The starting design was a nanobody directed at ribosomal RNA small subunit methyltransferase J from Gammaproteobacteria, and it sat on the target mainly through CDR2 and CDR3. All structures and outcomes here were computed, and none rests on a binding measurement. Numbering is sequential along each chain, without an antibody scheme.

Target: MIKQFFIYKGESSSDLDRAKAAQLSESLNIDAIDNLELLTSEQAAFAFHDEKLLLHLYLDKSLTDLAFDFHDGEVGFRAARVSKSNEVVAKAIGCKPNYRPVVLDATAGMGRDSLIMAALGCNVIMNERNFAIYQLLKDALSHYKQSKDYRALPGSLDLNEADSIKAVLENESFEVIYLDPMFPERKKSALVKKEMRLFKQLAGEDNDADRLFNWAMSQPVKRVVVKRPKGAPILGSSKPSHEIKAKKFRYDVYLVG

Starting nanobody: EVQLVESGGGLVEAGGSLRLSCVASGLTFKRYNMAWFRQVPGQEREFVSHINKFGTTTYYADSVKGRFTISRDNAKNAMYLQMNELKPDDTAVYYCAANRSAIGLLIEPEEADFWGQGTQVTVSS

Predicted structure:
């Protein structure tokens, strides 16, 4: 697991990137380094390139980088093509022609599903508890909010640095809690498996899935929606009210309000 | 339509050099990680080298490290592979590959979203 973070200030390409790095170093109280070869397998370094935040860290023995971007083609393409009548997630979260719930995405990660729900017209609040994932997501969301694509978005996206399990939601703050707990899956692509391994290095093992589910079921919301691999067992001991199947996954829907 | 077109292959004597190019069209090149793979008939595609979408991180297979240099020019939508000190074992069809991922890594064939048609490199002894 990553235990220490630095800011890389070595061969930054622009004065603006250096200034952003210096500002981040000071605001987060993180020391700078000028040589990525000094990183260990338990260390990572933030850097700016073309004003975008990225994180340098090891995957196995290879130094790699992680950067989030809501404009990445697949995410942007899916958001542009989503329609209310054709989207399985819209059914799962309870969208109707004149109703768009307020959704808490309790484990935001890269924000991919949150973007889809916002494209359907929902106001989505994302929680992310991991320091590094939050910083990357915050940077990506900041850039996205300045774009024409965001201005055209029928819903909204907002982000909290928060551990959902520790939260106590106020009545009527959210109508839906959306859960996508990280699971080992044999059918995931090689790249998705590498993403999960990097997320485990940043956040540790995800032993909280049942606790997260029990927390969600205890909150004052109308539904809890759990994204599950196709064929995977349900979370916890409670049977869902119903399920909605997709090609590679399903949504288990729990009507609680 | 996305197209990746390799060029620069050919016949070269051992110890010689070649420069491969890959020109991309139909995609926003600066958002893609790029890589070179190679394949000998009857074998699986083998990783050669990768460069992330920012051009800030490169990675090389051990068999080519120190001899090959990957680079990219986002203004020209192009990636390059400078191959020096070529050996008969470098003989293969070289493929350009691209993916779009939060991870700045393209080292497995299954990670590629797009492939070129390949260019033949033959190194004579």
């Amino acid at each position: 697991m990553i235990k220490q973070f630095f800011i890389y200030k070595g061969e930054s390409s622009s004065d603006l990137d250096r200034a952003k790095a210096a500002q981040l170093s000071e605001s987060l109280n993180i020391d700078a380094i000028d040589n990525l070869e000094l990183l260990t397998s338990e260390q990572a370094a933030f850097a700016f390139h073309d004003e975008k935040l990225l994180l340098h860290l090891y995957l196995d023995k290879s130094l790699t980088d992680l950067a989030f971007d809501f404009h990445d083609g697949e995410v942007g393409f899916r958001a542009a093509r989503v329609s209310k009548s054709n989207e399985v997630v819209a059914k799962a979260i309870g969208c109707k022609p004149n109703y768009r719930p307020v959704v808490l995405d309790a484990t935001a990660g890269m924000g991919r599903d949150s973007l889809i729900m916002a494209a359907l017209g929902c106001n989505v609040i994302m929680n992310e508890r991991n320091f590094a994932i939050y910083q990357l997501l915050k940077d990506a969301l900041s850039h996205y909010k300045q774009s024409k694509d965001y201005r055209a978005l029928p819903g909204s996206l907002d982000l909290n640095e928060a551990d959902s399990i520790k939260a106590v939601l106020e009545n009527e703050s959210f109508e839906v809690i959306y859960l996508d707990p990280m699971f080992p899956e044999r059918k995931k692509s090689a790249l998705v498996k590498k993403e999960m391994r990097l997320f485990k290095q940043l956040a540790g093992e995800d032993n909280d899935a049942d606790r997260l589910f029990n927390w969600a079921m205890s909150q004052p919301v109308k539904r809890v929606v759990v994204k599950r691999p196709k064929g995977a067992p349900i979370l916890g001991s409670s049977k869902p009210s119903h399920e909605i199947k997709a090609k590679k996954f399903r949504y288990d829907v729990y009507l609680v309000g | 339509e996305v197209q990746l077109v390799e060029s620069g292959g050919g016949l070269v004597e051992a110890g010689g050099s070649l420069r491969l190019s890959c020109v991309a069209s139909g995609l926003t090149f600066k958002r893609y990680n790029m890589a070179w793979f190679r394949q000998v008939p009857g074998q699986e595609r083998e990783f050669v080298s990768h460069i992330n979408k920012f051009g800030t991180t490169t990675y090389y297979a051990d068999s080519v490290k120190g001899r090959f240099t990957i680079s990219r020019d986002n203004a020209k939508n192009a990636m390059y592979l400078q191959m020096n000190e070529l050996k008969p074992d470098d003989t293969a069809v070289y493929y350009c590959a691209a993916n779009r991922s939060a991870i700045g890594l393209l080292i497995e064939p299954e990670e590629a979203d797009f492939w070129g048609q390949g260019t033949q490199v033959t190194v004579s002894s």

In CDR3, Ala102 and Gly104 made backbone hydrogen bonds along the target's Thr64 to Ala67 segment. Ile103 lay against a target helix at Leu191, Lys194, Glu195 and Leu198, while Glu111 formed a salt bridge with that lysine. In CDR2, Phe54 rested on target His49, Leu54 and Ala67, and Asn52 hydrogen-bonded to target Asp65. From CDR1, Arg31 reached target His71.

The first design changed Ile107 to Asn in CDR3 and was superior by the score. Isoleucine had only grazed target Lys194, whereas asparagine hydrogen-bonded to it. An amide oxygen can accept a bond from lysine, which probably made better use of this spot. This design became the incumbent, the best so far and the base for further substitutions.

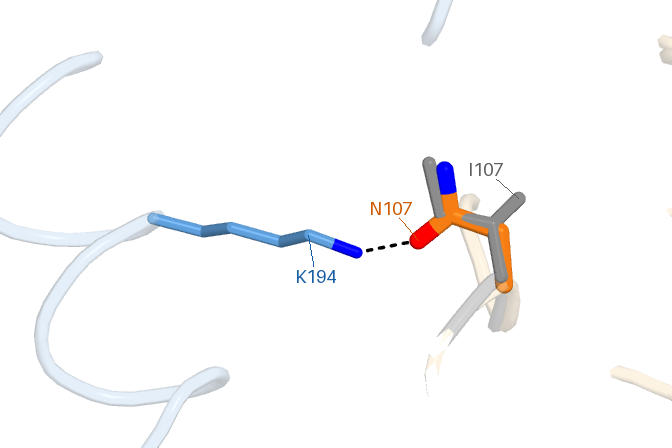
Ile107 to Asn beside target Lys194, with the old side chain gray, the new one orange and target residues blue. The close-ups each come from a single predicted structure, whose polar contacts are dashed; the text counts only contacts that most of the models share.

Next came Phe54 to Gln, Ile103 to Tyr, Gly104 to Tyr and Asn107 to Asp, a set predicted to destabilize the complex severely. The nanobody could no longer be placed reliably. Two large rings where CDR3 ran between the target's strand and helix may have caused crowding, though no single substitution can be blamed.

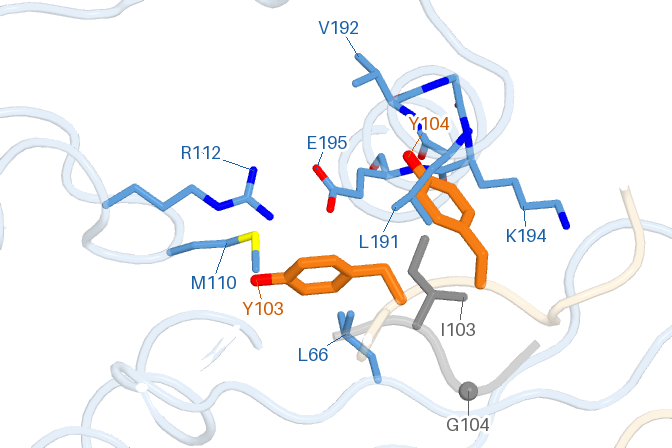
Ile103 to Tyr and Gly104 to Tyr, laid onto the earlier pose near target Leu66, Met110 and Leu191 to Glu195.

Glu111 to Gln, in CDR3, was far inferior by the score. Glutamine still touched target Leu191 but gave up Ala190 and the salt bridge to Lys194, and the binder's Asn107 lost its bond to that lysine too. The two side chains are similar in shape, so the negative charge was probably what mattered.

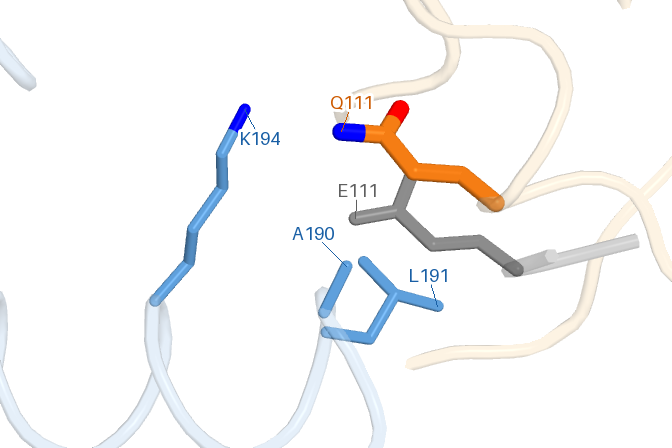
Glu111 to Gln with target Ala190, Leu191 and Lys194.

Changing Ile103 to Lys was predicted to destabilize the complex greatly, and no dependable binding position emerged. Isoleucine had nestled against target Lys194, Glu195 and Leu198. Lysine presumably fitted those hydrocarbon surfaces poorly, while bringing a positive charge close to another.

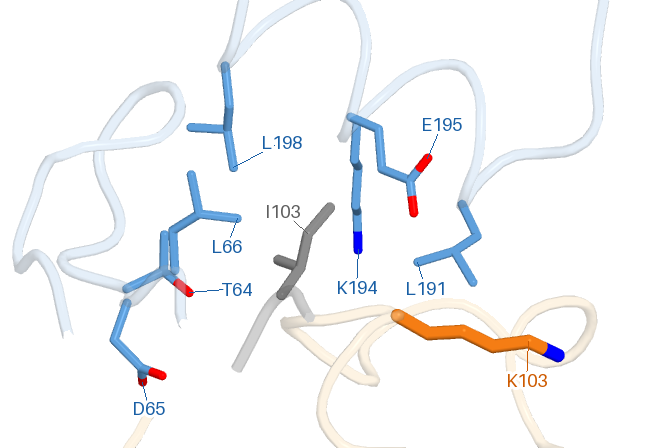
Ile103 to Lys, laid onto the earlier pose among target Leu191, Lys194, Glu195 and Leu198.

A design combining Gly104 to Lys, Asn107 to Asp, Glu108 to Lys and Glu111 to Gly scored far below the incumbent. Its placement was uncertain. It removed the glutamate paired with target Lys194, reversed the charge beside target Ala190 and added bulk against the strand, any of which could have hurt.

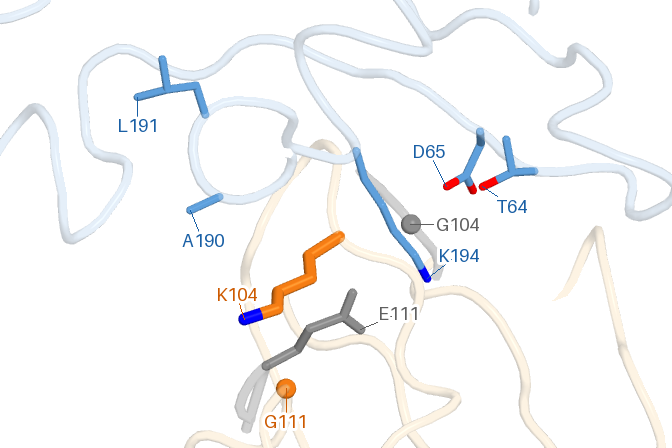
Glu111 to Gly and Gly104 to Lys with target Thr64, Asp65, Ala190, Leu191 and Lys194.

Arg31 to Lys, Asn52 to Asp, Tyr59 to Pro and Ala102 to Ser were together predicted to stabilize the complex. Lys31 formed a salt bridge with target Asp69, where arginine had by then only brushed His71. Ser102 kept the backbone pairing with target Ala67, added a side-chain hydrogen bond to that backbone and touched target Phe68 and Met110. The binder's Thr56 and Thr57 also gained contact with target His56 and Leu63, respectively.

There were apparent costs: Pro59 could not keep tyrosine's hydrogen bond to target Ser62, and Asp52 traded a hydrogen bond to target Asp65 for an encounter of like charges. The credit belongs to the group, and all four substitutions passed into the new incumbent.

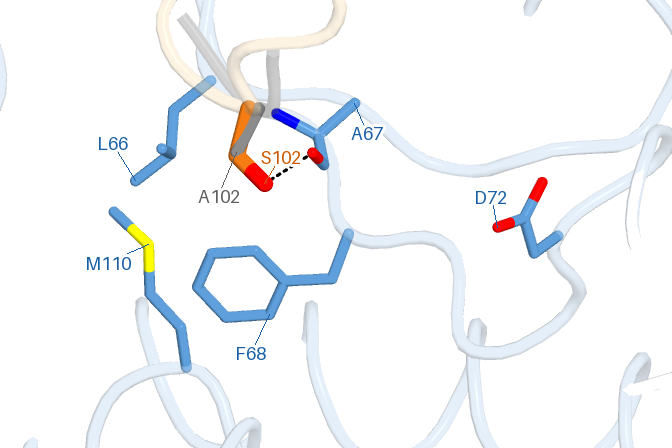
Ala102 to Ser with target Leu66, Ala67, Phe68, Asp72 and Met110.

The combination of Pro59 to Val, Ile103 to Val, Leu105 to Gly and Glu111 to Ser was far inferior by the score, and its docking was unresolved. It trimmed the side chain facing the target helix, removed the leucine lying on target Ser62 and Thr64, and took away Lys194's acidic partner. CDR3 may have had too little left to hold on with.

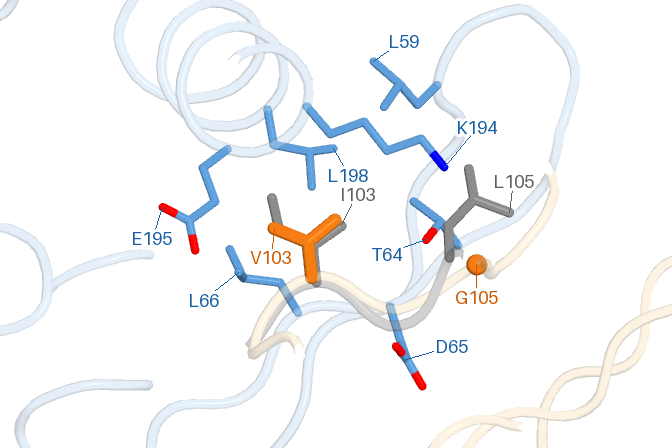
Ile103 to Val and Leu105 to Gly near target Thr64 to Leu66, Lys194, Glu195 and Leu198.

Gly104 to Ser brought a large predicted destabilization. The backbone bonds to target Thr64 and Asp65 survived and serine touched Asp65, while the binder's Ser102 slipped off target Met110. Those contacts hardly explain so large a drop. The loop may need glycine's lack of bulk or its unusual backbone freedom.

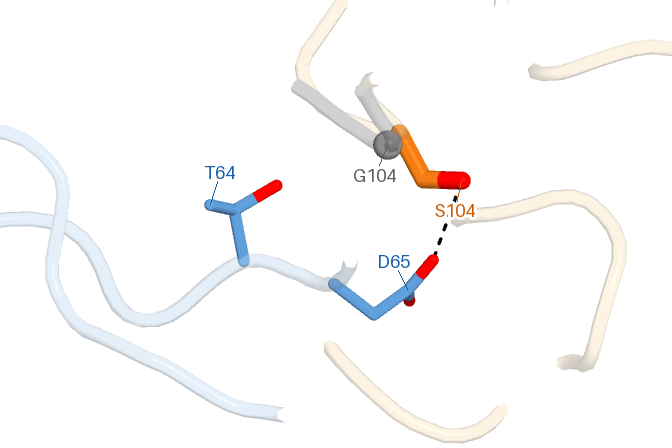
Gly104 to Ser beside target Thr64 and Asp65.

Lengthening Asn107 to Gln gave a design that was inferior by the score. The amide now bonded to target Ser62 instead of Lys194, and the binder's Pro59 and Leu105 both lost touch with that serine. One extra methylene apparently redirected the amide and disturbed its neighbors.

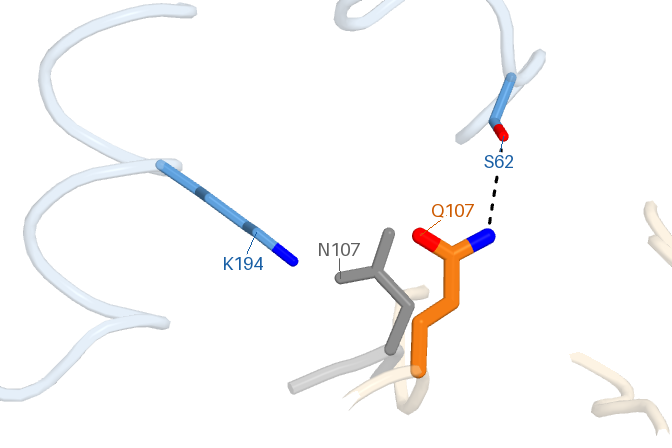
Asn107 to Gln with target Ser62 and Lys194.

Asp52 to Ser, Thr56 to Ile, Asn107 to Asp and Asp113 to Gln were jointly predicted to destabilize the complex. Ser52 hydrogen-bonded to target Asp65, Asp107 formed a salt bridge with target Lys194, Ile56 stayed on target His56, and position 113 remained outside the interface. However, the binder's Ser102 turned its side-chain bond from the target's Ala67 backbone to Glu195 and left Met110, which may have offset the attractive new pairings.

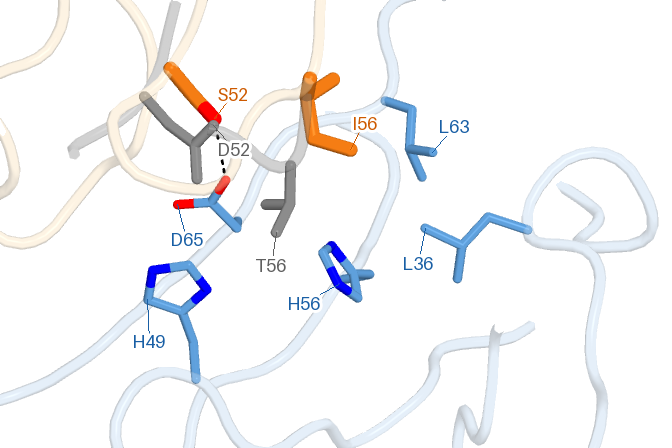
Thr56 to Ile and Asp52 to Ser near target His49, His56, Leu63 and Asp65.

With Asp52 to Gln, Ile103 to Phe, Leu105 to Arg and Asn107 to Tyr, the score fell far below the incumbent's. No trustworthy arrangement of the complex was found. Every replacement was larger than the original, and Arg105 put a positive charge at a position bordering target Lys194, so crowding and repulsion were both plausible.

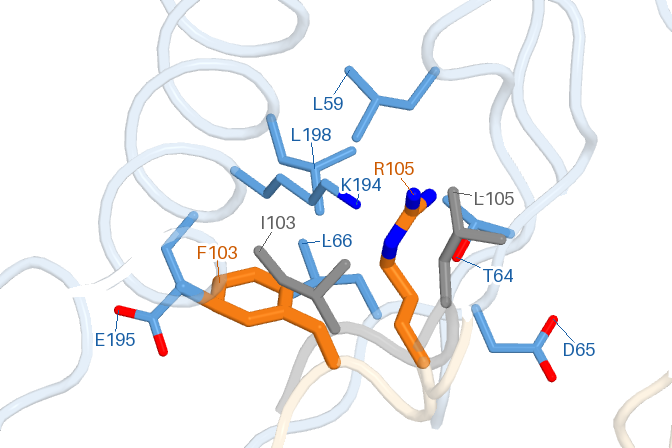
Ile103 to Phe and Leu105 to Arg near target Thr64 to Leu66, Lys194, Glu195 and Leu198.

Another design carried Gly26 to Leu, Thr56 to Ile, Leu105 to Thr and Asn107 to His, and it was far inferior by the score. Position 26 made no lasting contact, and Ile56 added one with target His49. Thr105 and His107, however, only skimmed target Lys194, and both positions lost their hydrogen bonds to it. Leucine's contacts with target Ser62 and Thr64 also went, suggesting a looser fit along the strand.

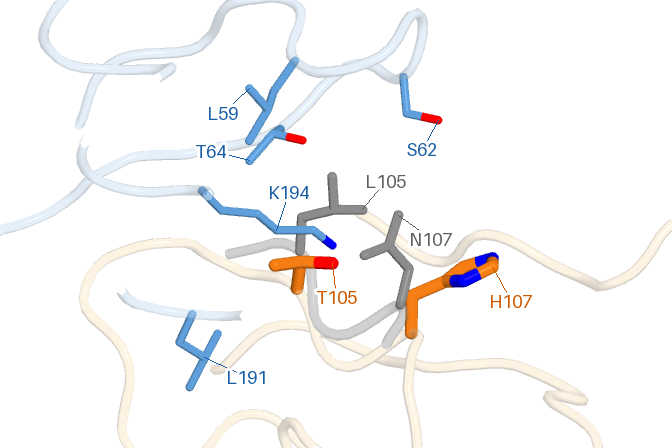
Leu105 to Thr and Asn107 to His with target Leu59, Ser62, Thr64, Leu191 and Lys194.

In CDR2, Phe54 to His was predicted to destabilize the complex. Histidine stayed against target His49 and Leu54 and gained a backbone hydrogen bond to His49, but no longer reached Asp65 or Ala67. The larger, less polar phenyl ring seemed to cover this patch better.

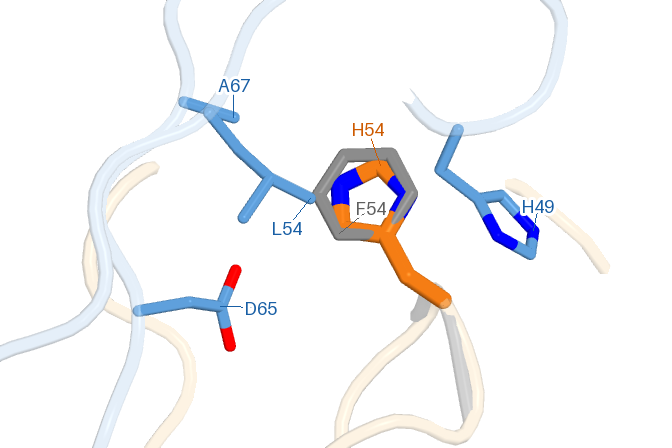
Phe54 to His with target His49, Leu54, Asp65 and Ala67.

Lys31 to Arg, Asp52 to Ser, Pro59 to Tyr and Ser102 to Pro made a design inferior by the score. CDR2 gained hydrogen bonds to target Asp65 and a salt bridge to target Asp72, and Tyr59 still touched target Ser62. Against that, Arg31 left target Asp69 and sat near the like-charged target Lys52, while Pro102 lacked serine's side-chain bond and its contact with target Phe68. These losses may have outweighed the gains.

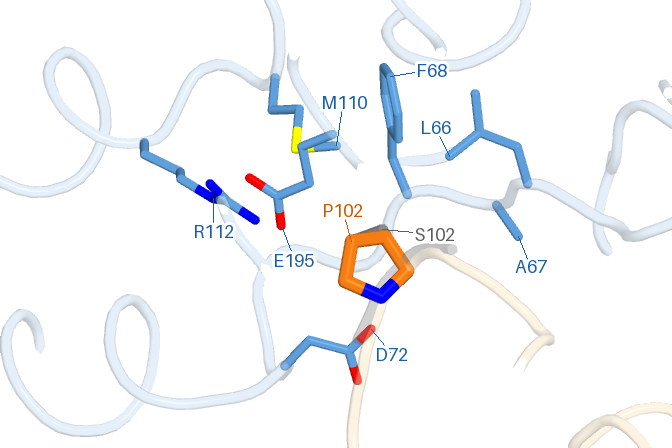
Ser102 to Pro near target Leu66, Ala67, Phe68 and Met110.

A set comprising Lys31 to Arg, Pro59 to Tyr, Leu106 to Phe and Asn107 to Asp was predicted to destabilize the complex. Asp107 formed a salt bridge with target Lys194, which Phe106 only grazed. Arg31 exchanged the salt bridge to target Asp69 for a hydrogen bond to His71, and CDR2 shifted off target His56 and Leu63. The individual contributions could not be separated.

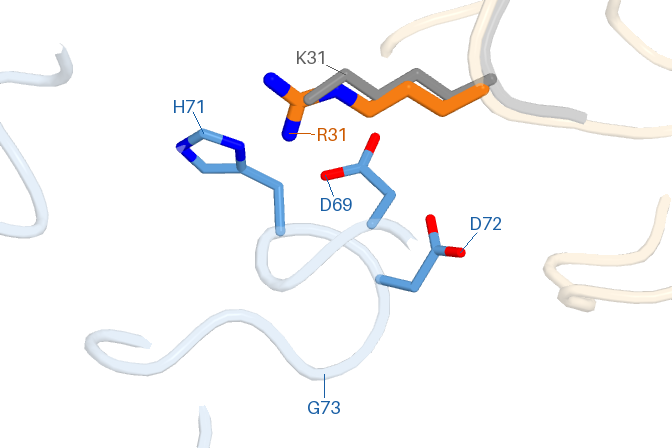
Lys31 to Arg with target Asp69, His71, Asp72 and Gly73.

Lys31 to Arg, Asp52 to Asn, Ser102 to Ala and Asn107 to Asp also proved inferior by the score. Asn52 regained its hydrogen bond to target Asp65, and Asp107 paired with target Lys194. Yet the salt bridge to target Asp69 disappeared, and Ala102 kept only its backbone pairing with target Ala67. This fitted a useful role for Lys31 or Ser102 without isolating either.

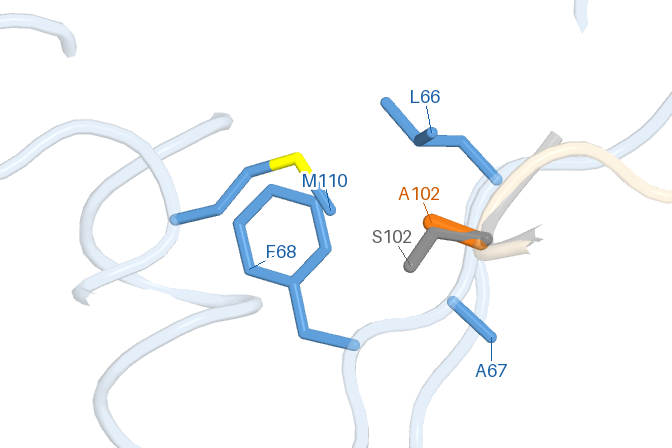
Ser102 to Ala with target Leu66, Ala67, Phe68 and Met110.

Ile103 to Asn was predicted to destabilize the complex sharply, leaving the nanobody without a well-defined position. Isoleucine had touched target Met110, Lys194, Glu195 and Leu198. Asparagine is close in size but polar, so, as with lysine, the likely problem was the loss of a hydrophobic fit.

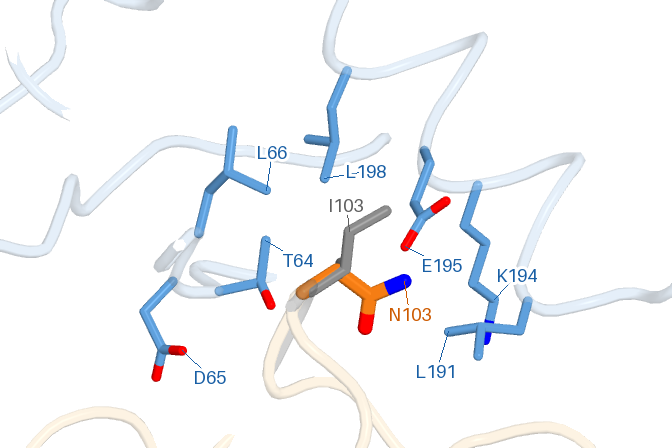
Ile103 to Asn among target Leu191, Lys194, Glu195 and Leu198.

The best design overall was therefore the one carrying Arg31 to Lys, Asn52 to Asp, Tyr59 to Pro, Ala102 to Ser and Ile107 to Asn. It was far superior to the start by the score, although its predicted interface was only moderately confident.

Final nanobody: EVQLVESGGGLVEAGGSLRLSCVASGLTFKKYNMAWFRQVPGQEREFVSHIDKFGTTTPYADSVKGRFTISRDNAKNAMYLQMNELKPDDTAVYYCAANRSSIGLLNEPEEADFWGQGTQVTVSS

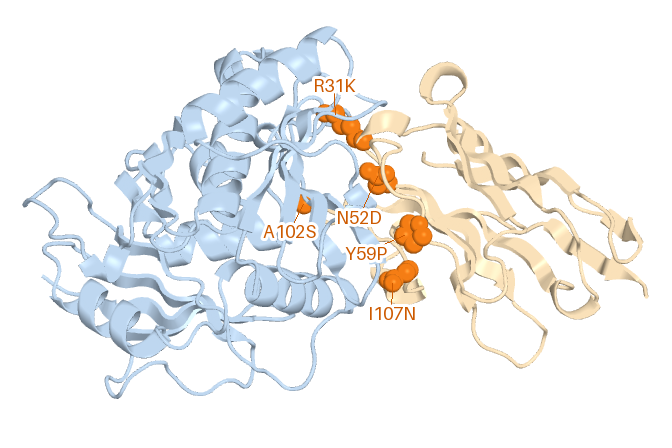
The final complex, with the target pale blue, the binder pale orange and side chains that differ from the start as orange spheres.

Against this target, the predictions favor a CDR3 that pairs its backbone with the Thr64 to Ala67 segment while holding the helix around Lys194. Single substitutions support a hydrophobic isoleucine at binder position 103, glycine at 104, a short amide at 107 and an acidic side chain at 111, along with a phenyl ring at 54 in CDR2. Lys31, Ser102 and Leu105 also carried modelled contacts, but were tested only in groups, as were Asp52 and Pro59.

The predictions argue against polar or charged residues at 103, even a small side chain at 104, a longer amide at 107 and neutralizing 111. They also caution against judging by one contact, since several designs gained a hydrogen bond or salt bridge and still scored lower.